Client: A phenylalanine sits among the nonpolar side chains of this site on a DUF4136 domain-containing protein from Bacteroidota. How does the minibinder meet it?

The target sequence is: MKKTIVLLSFSALLVSGCSSSYLQNSSNVSQIKRSYDKILVVARAKDNLSRIKFEDQVVQDFATHGITAMSSMKVIKTESFSKEVTEKDIEKLRVKLVADGFSGVIITNLVNTEQYTDVIPGNTRTAYYPTRYGRFGSYYRAYPVTYWEPDQVKVGVKYTLESCLYDITIDQKDNLQWVGRFQVKDPSSLIKFIEKYSKELTEALLAENISQ

The starting binder, 94 residues long, is: MELSELEQRFRNLLESEEDRQRFLEHVEDHRLLFEFFRSLGGDDDDDDEFLEDAFFLAFFHQFLRKFPGNDEKMEQELREFEREYRRRRRRRRQ

Modelled complex:
């Protein structure tokens, strides 16, 4: 029971430990707020299970704020992410998406992976040793002994992702509406990462580009 | 020592089956997350032999900070793995 409570508390602290933001910066390229009829959500991930979990979370968060969106899993095959795609193929997809009522596409990509090494300063520890002092110093005085632990080297990974929102009703290369750049340091769980990323993405879009 | 051996040693040091099951669930979720990020990256990221170890080192440090039960033995295992990781990394760069 107590060890289960500690493990559950560890999981709860991981949720609380998500207090720092992933979003580093963003640009509302359109310089206006606007609405979209329907947004296709794309994570360019080669793994089907994690791709659909990410896309569905974004769709769900969009829906709770009145933004109509759909996962791209039934429209874009995962295998296509590994292939060179011609400009003709992209235009054919765009035309089909517009005909199906989509006005926006939001695409999330990994743009950088960085292994890092942080130096964690050594902790000061205090051990107490009893001492006696003098004939009348029968008091046990705890004599503090301070010693330094050596600096610890922490190893980890930092991911940089970008989410880009496009207006696909514009038949021009300048159809980018909004971009956000996110830095994710040592994420702890798929579910917590997806929830936090999607929440920050949705909130930033509502603040900057998407009118309800 | 390989990452899978470290995971096994952590699992064996946990005393209750409930703690072991939750540890395994968290490790699996963390592995799914690693695979998600790897799947987002291009083929060039597949050649980094140290990436998975670095990714999981951060997880195990976070886990130990929160789980004081058998942390002395777990800490020893993690420090040994990390020492070997740093040694391998130094040799590769030389």

Consultant: That is the target's Phe193, touched by Leu33, Phe36 and Phe37 of binder helix 2. Binder helices 3 and 4 lie against the target's strands. All structures and binding changes here are computed, with no measurement to confirm them.

Client: Does the variant with lysine in place of Ser39 and leucine in place of Tyr85 bind less well than the start?

Consultant: Yes, it is predicted to bind less well. In helix 2, Lys39 keeps the backbone hydrogen bond to target Lys46 but loses target Ala45. In helix 4, Leu85 gives up tyrosine's contact with target Val155. Either loss could matter, and the start remains the running best.

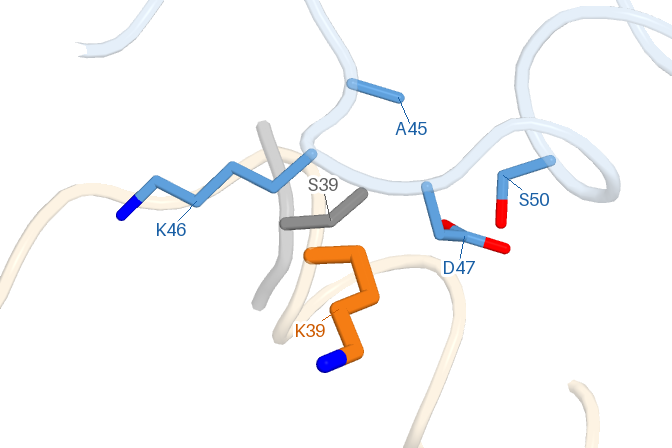
Lysine (orange) in place of Ser39 (gray), with target Ala45, Lys46, Asp47 and Ser50 (blue). Each close-up shows one of several predicted models, with close polar atoms joined by dashes; the text goes by what most predictions agree on, which may be fewer bonds.

Client: Which direction does binding move with glutamate in place of Gly41 and glutamine in place of Arg79?

Consultant: Upward, in the prediction, making this the running best. Loop residue Gly41 only grazes the target, whereas glutamate rests against target Leu110 and hydrogen-bonds to Thr113. Position 79 has no lasting contact either way, so the loop is the likelier cause, though neither edit is isolated.

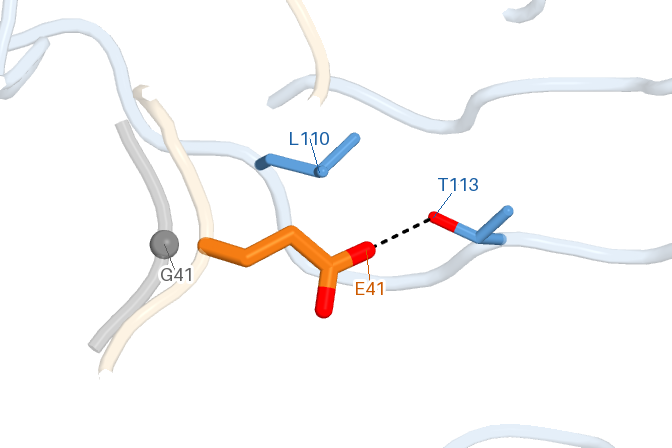
Glutamate in place of Gly41, with target Leu110 and Thr113.

Client: Evaluate proline in place of Ala54 and aspartate in place of Glu82: better binder, worse, or equivalent?

Consultant: A far worse predicted binder. Ala54 touches target Gln115, and Glu82 brushes target Val153 and Val155. The variant cannot be placed reliably, so there are no new contacts to compare, but proline may disrupt helix 3.

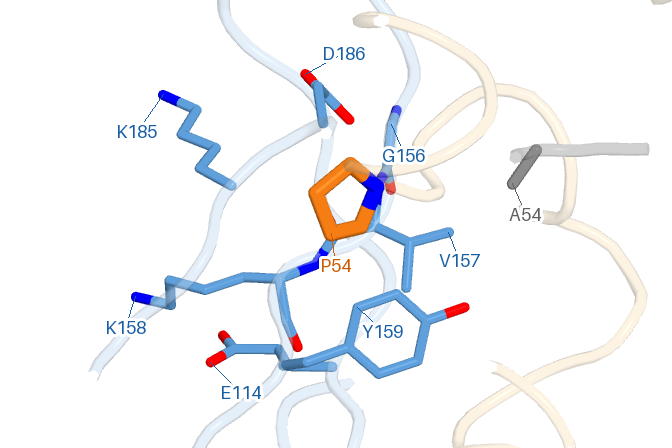
Proline in place of Ala54, overlaid on the earlier pose near target Gly156, Val157 and Tyr159.

Client: Could glutamine in place of Phe36, arginine in place of Phe37 and histidine in place of Arg89 weaken the interaction?

Consultant: Yes, they are expected to weaken it. The two rings cover a nonpolar patch that includes target Phe54, Leu161 and Phe193. The variant sits differently: Gln36 has no stable partner, Arg37 lies by target Met73 and the like-charged Arg51, and His89 lacks the hydrogen bond to target Gln115. Polar side chains probably suit that patch poorly.

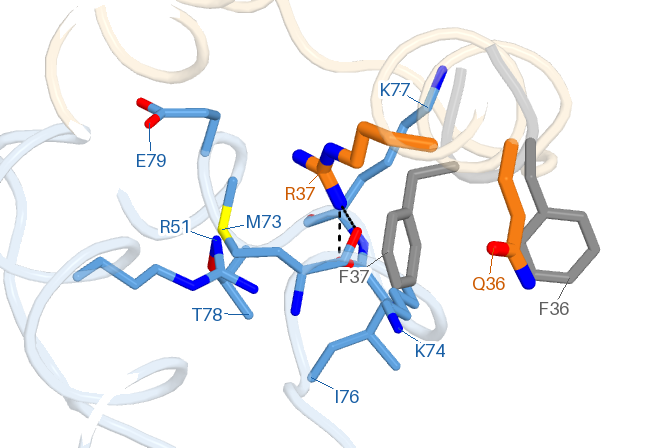
Arginine in place of Phe37 and glutamine in place of Phe36, with the old binder overlaid on the new pose near target Arg51, Met73 and Lys77.

Client: My claim is that glycine in place of Ser39 and alanine in place of Leu40 leave binding about equal. True or false?

Consultant: False; modelled binding is far worse, with no dependable pose. Ser39 lies along target Ala45, Lys46 and Asp47, while Leu40 reaches target Ala45 and Leu110. Trimming both presumably removes packing, and glycine may loosen the helix.

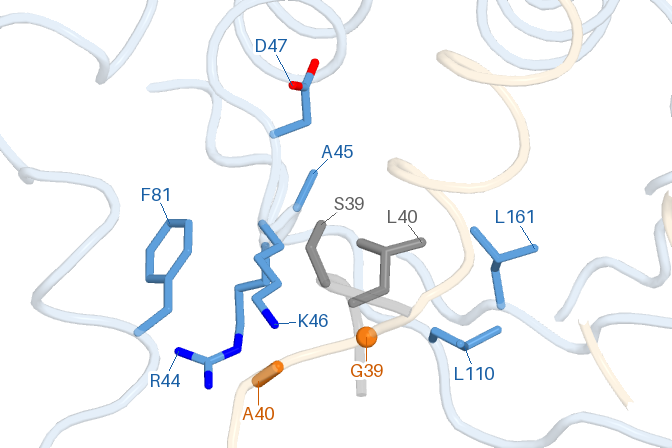
Glycine in place of Ser39 and alanine in place of Leu40, with target Ala45, Lys46 and Leu110.

Client: Does methionine in place of both Phe37 and Leu40 sacrifice binding strength?

Consultant: No, predicted strength improves, and both edits carry forward. Met37 keeps target Tyr159 and Phe193 but releases Leu161 and Pro187. Met40 keeps target Ala45 and Leu110 and adds Arg44, Thr108, Asn109 and Leu161. The flexible, nonpolar pair may share this surface better, with one taking over Leu161 from the other.

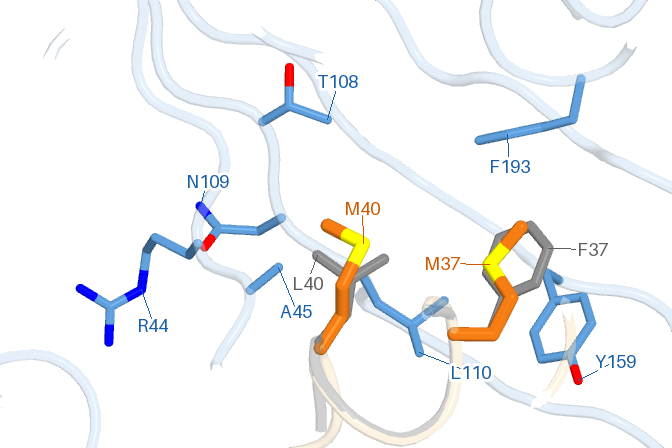
Methionine in place of Leu40 and Phe37, with target Arg44, Leu110, Tyr159 and Phe193.

Client: Does the variant with leucine in place of His30 and arginine in place of His61 bind less well than the running best?

Consultant: No, about as well by prediction, and neither edit is kept. Leu30 still touches target Ser188 but loses histidine's hydrogen bonds to the target backbone. Arg61 newly reaches target Lys154, and binder Asp29 and Ser39 gain hydrogen bonds, which may compensate.

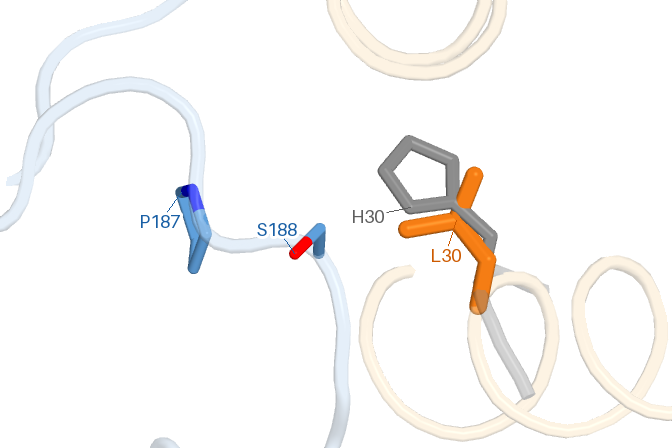
Leucine in place of His30, with target Pro187 and Ser188.

Client: Which way does binding move with leucine in place of Glu41 and asparagine in place of Leu51?

Consultant: Steeply downward, as computed. Leu41 preserves a backbone hydrogen bond to target Lys46 and touches Leu110. In helix 3, Leu51 lies across target Thr113, Gln115 and Val157, whereas asparagine only skims Gln115. Binder Asp48, Ala58 and Tyr85 also lose contacts, suggesting that Leu51 helps seat this side of the binder.

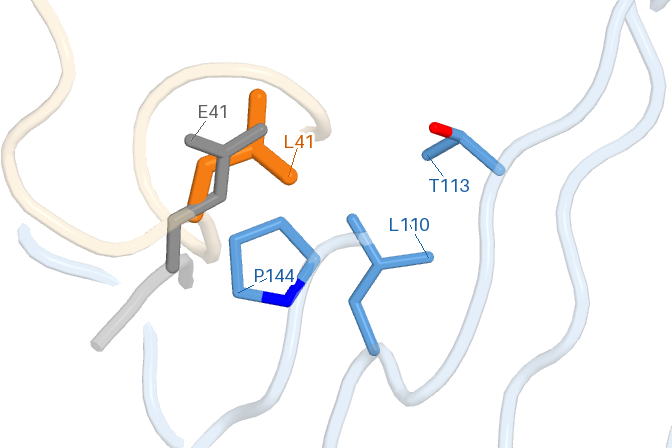
Leucine in place of Glu41, with target Leu110, Thr113 and Pro144.

Client: Evaluate threonine in place of Leu33 and phenylalanine in place of Tyr85: better, worse, or equivalent?

Consultant: Equivalent in the prediction, so the running best stands. Thr33 loses target Ser188 and Phe193 but adds a hydrogen bond to the backbone of Leu190, perhaps an even trade. Phe85 still meets target Val155, so tyrosine's hydroxyl appears dispensable.

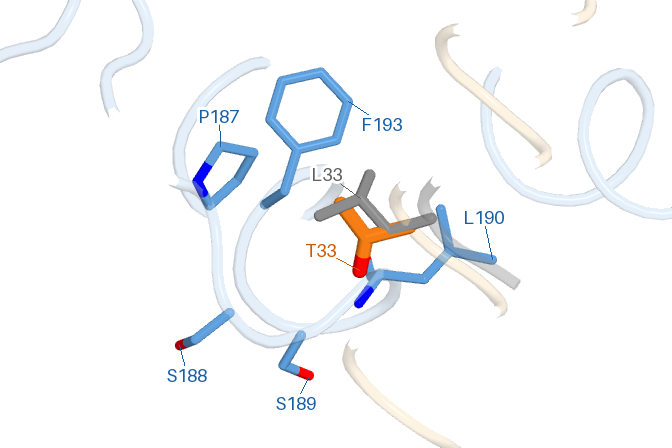
Threonine in place of Leu33, with target Pro187, Leu190 and Phe193.

Client: Could histidine in place of Phe36 and arginine in place of Ala58 weaken the interaction?

Consultant: Yes, severe weakening is predicted, and no trustworthy pose emerges. Phe36 nestles among target Phe54, Leu190 and Phe193, where a more polar ring may fit poorly. Ala58 sits against target Asp186, where arginine could be too bulky despite its opposite charge. The two effects cannot be separated.

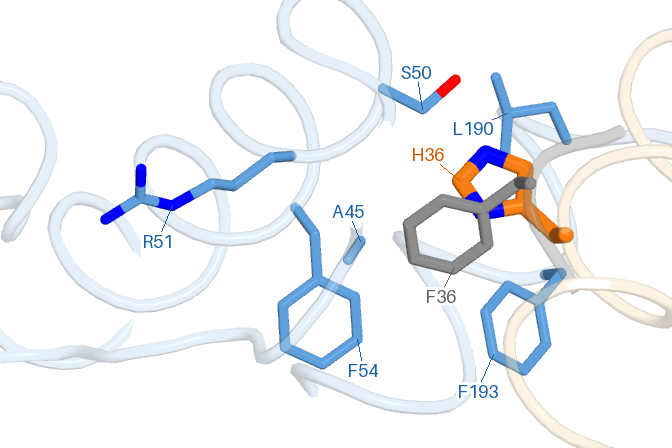
Histidine in place of Phe36, overlaid on the earlier pose near target Phe54, Leu190 and Phe193.

Client: True or false: binding stays about equal with glutamine in place of Glu41, leucine in place of Asp48 and glycine in place of Ala54?

Consultant: False; the variant is expected to bind far worse. Gln41 adds contacts with target Leu110 and Thr113, but Leu48 forfeits the hydrogen bond to target Gln115. Gly54 retains only a faint touch on that glutamine, and binder Leu51 slips off target Thr113 and Val157. A lost polar anchor and a floppier helix could both contribute.

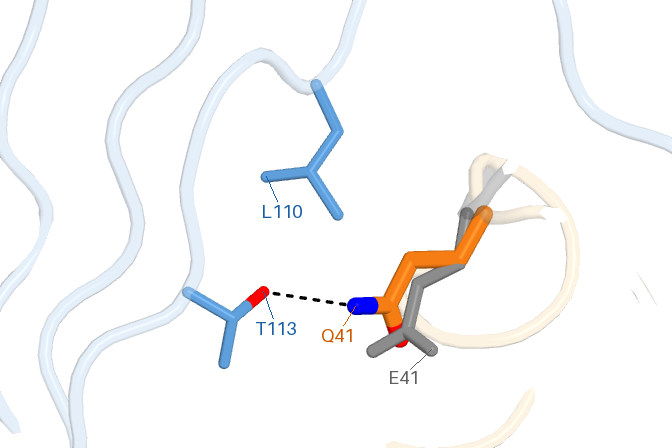
Glutamine in place of Glu41, with target Leu110 and Thr113.

Client: Do glutamate in place of Leu32, alanine in place of Phe55 and tyrosine in place of Arg90 sacrifice strength?

Consultant: No, computed strength improves, and this becomes the running best. Glu32 keeps leucine's contact with target Leu190 and adds a salt bridge to Lys53. That plausibly helps, although Ala55 surrenders most of the ring's packing against target Val157 and Tyr159. Position 90 stays out of steady contact, while binder Arg86 gains target Val153. No single edit can take the credit.

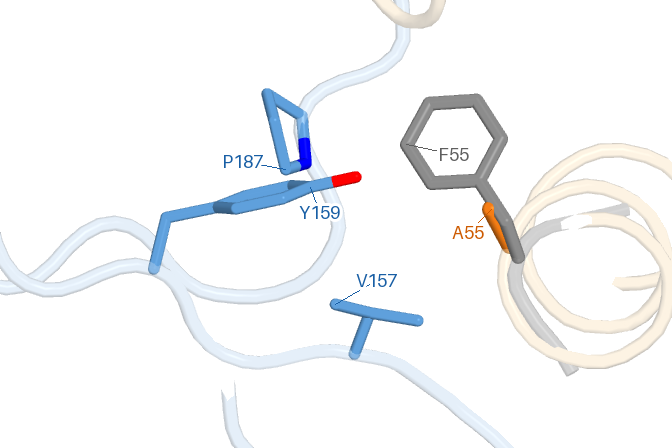
Alanine in place of Phe55, with target Val157, Tyr159 and Pro187.

Client: Does the variant with histidine in place of Leu51 and isoleucine in place of Leu64 bind less well?

Consultant: Yes, far less well, as modelled. His51 holds none of leucine's contacts with target Thr113, Gln115 and Val157, and position 64 has no steady partner before or after. As with asparagine, a more polar residue seems unable to replace leucine's packing.

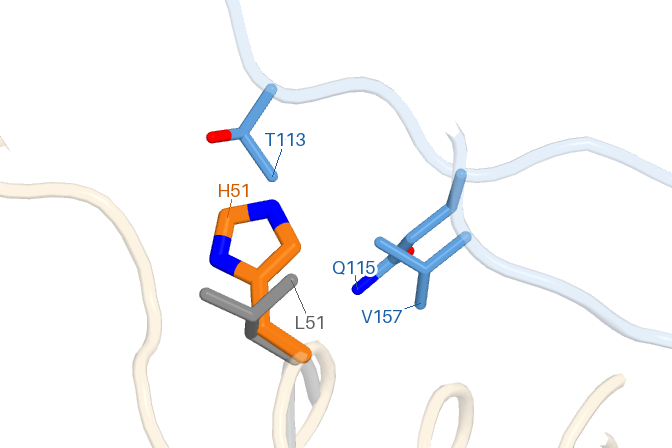
Histidine in place of Leu51, with target Thr113, Gln115 and Val157.

Client: Where does binding move with glycine in place of Glu41 and leucine in place of Arg86?

Consultant: Nowhere much; the prediction stays flat, and neither edit is adopted. Gly41 keeps the backbone hydrogen bond to target Lys46, and Leu86 touches target Val153 as arginine does. The glutamate side chain therefore looks optional in this setting, despite its presence in an earlier gain.

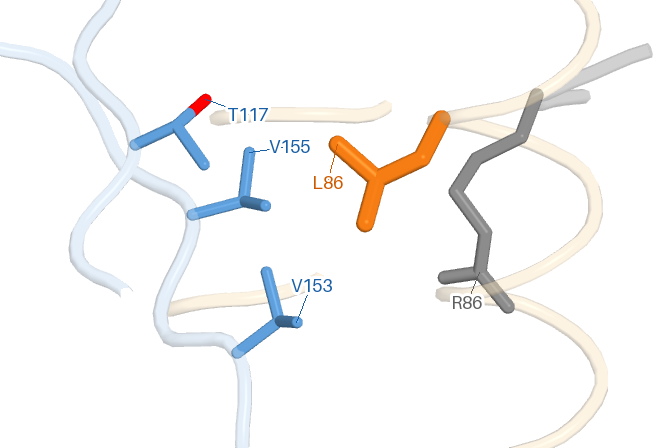
Leucine in place of Arg86, with target Thr117, Val153 and Val155.

Client: Evaluate glutamate in place of Asp29, again with leucine in place of Arg86: better, worse, or equivalent?

Consultant: A far worse binder, by prediction. Glu29 still touches target Ser189 but loses the backbone hydrogen bond with Leu190, and binder His30 loses contacts with target Pro187 and Ser188. Leu86 keeps target Val153 and adds Val155. Since the previous variant tolerates that leucine, the longer acid probably unsettles this part of helix 2.

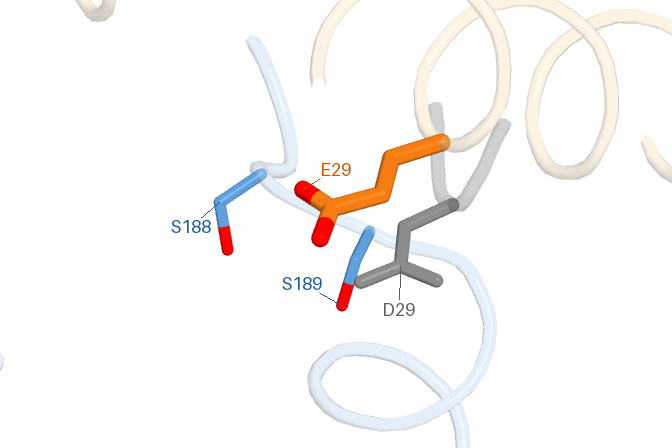
Glutamate in place of Asp29, with target Ser188 and Ser189.

Client: Which design is best overall?

Consultant: The one carrying Glu32, Met37, Met40, Glu41, Ala55, Gln79 and Tyr90. It is predicted to bind far better than the start, with a confidently modelled interface.

Its sequence is: MELSELEQRFRNLLESEEDRQRFLEHVEDHRELFEFMRSMEGDDDDDDEFLEDAAFLAFFHQFLRKFPGNDEKMEQELQEFEREYRRRRYRRRQ

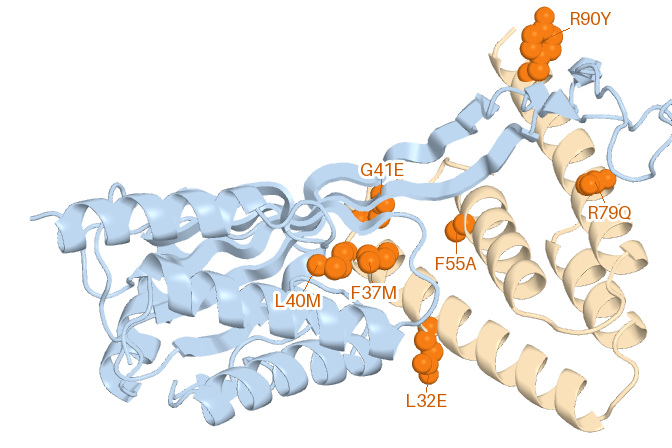
The final complex, with the target pale blue, the binder pale orange and side chains that differ from the start as orange spheres.

Client: What does this target want from a binder?

Consultant: The predictions favor a nonpolar face on helix 2: Phe36 against target Phe54, Leu190 and Phe193, with methionines at 37 and 40 reaching target Tyr159 and Leu110. Around it, they favor the short Asp29, Ser39 beside target Lys46, and an acid at 32 facing target Lys53. On the target's strands, they favor binder Leu51 for packing, Asp48 for its hydrogen bond to target Gln115, and an aromatic ring at 85. Binder positions 30, 33, 41, 55 and 86 seem more forgiving.

Because the edits come in groups, each preference is an inference. The predictions argue against polar replacements at 36 or 51, shrinking 39 and 40 together, lengthening Asp29, and putting proline or glycine at 54.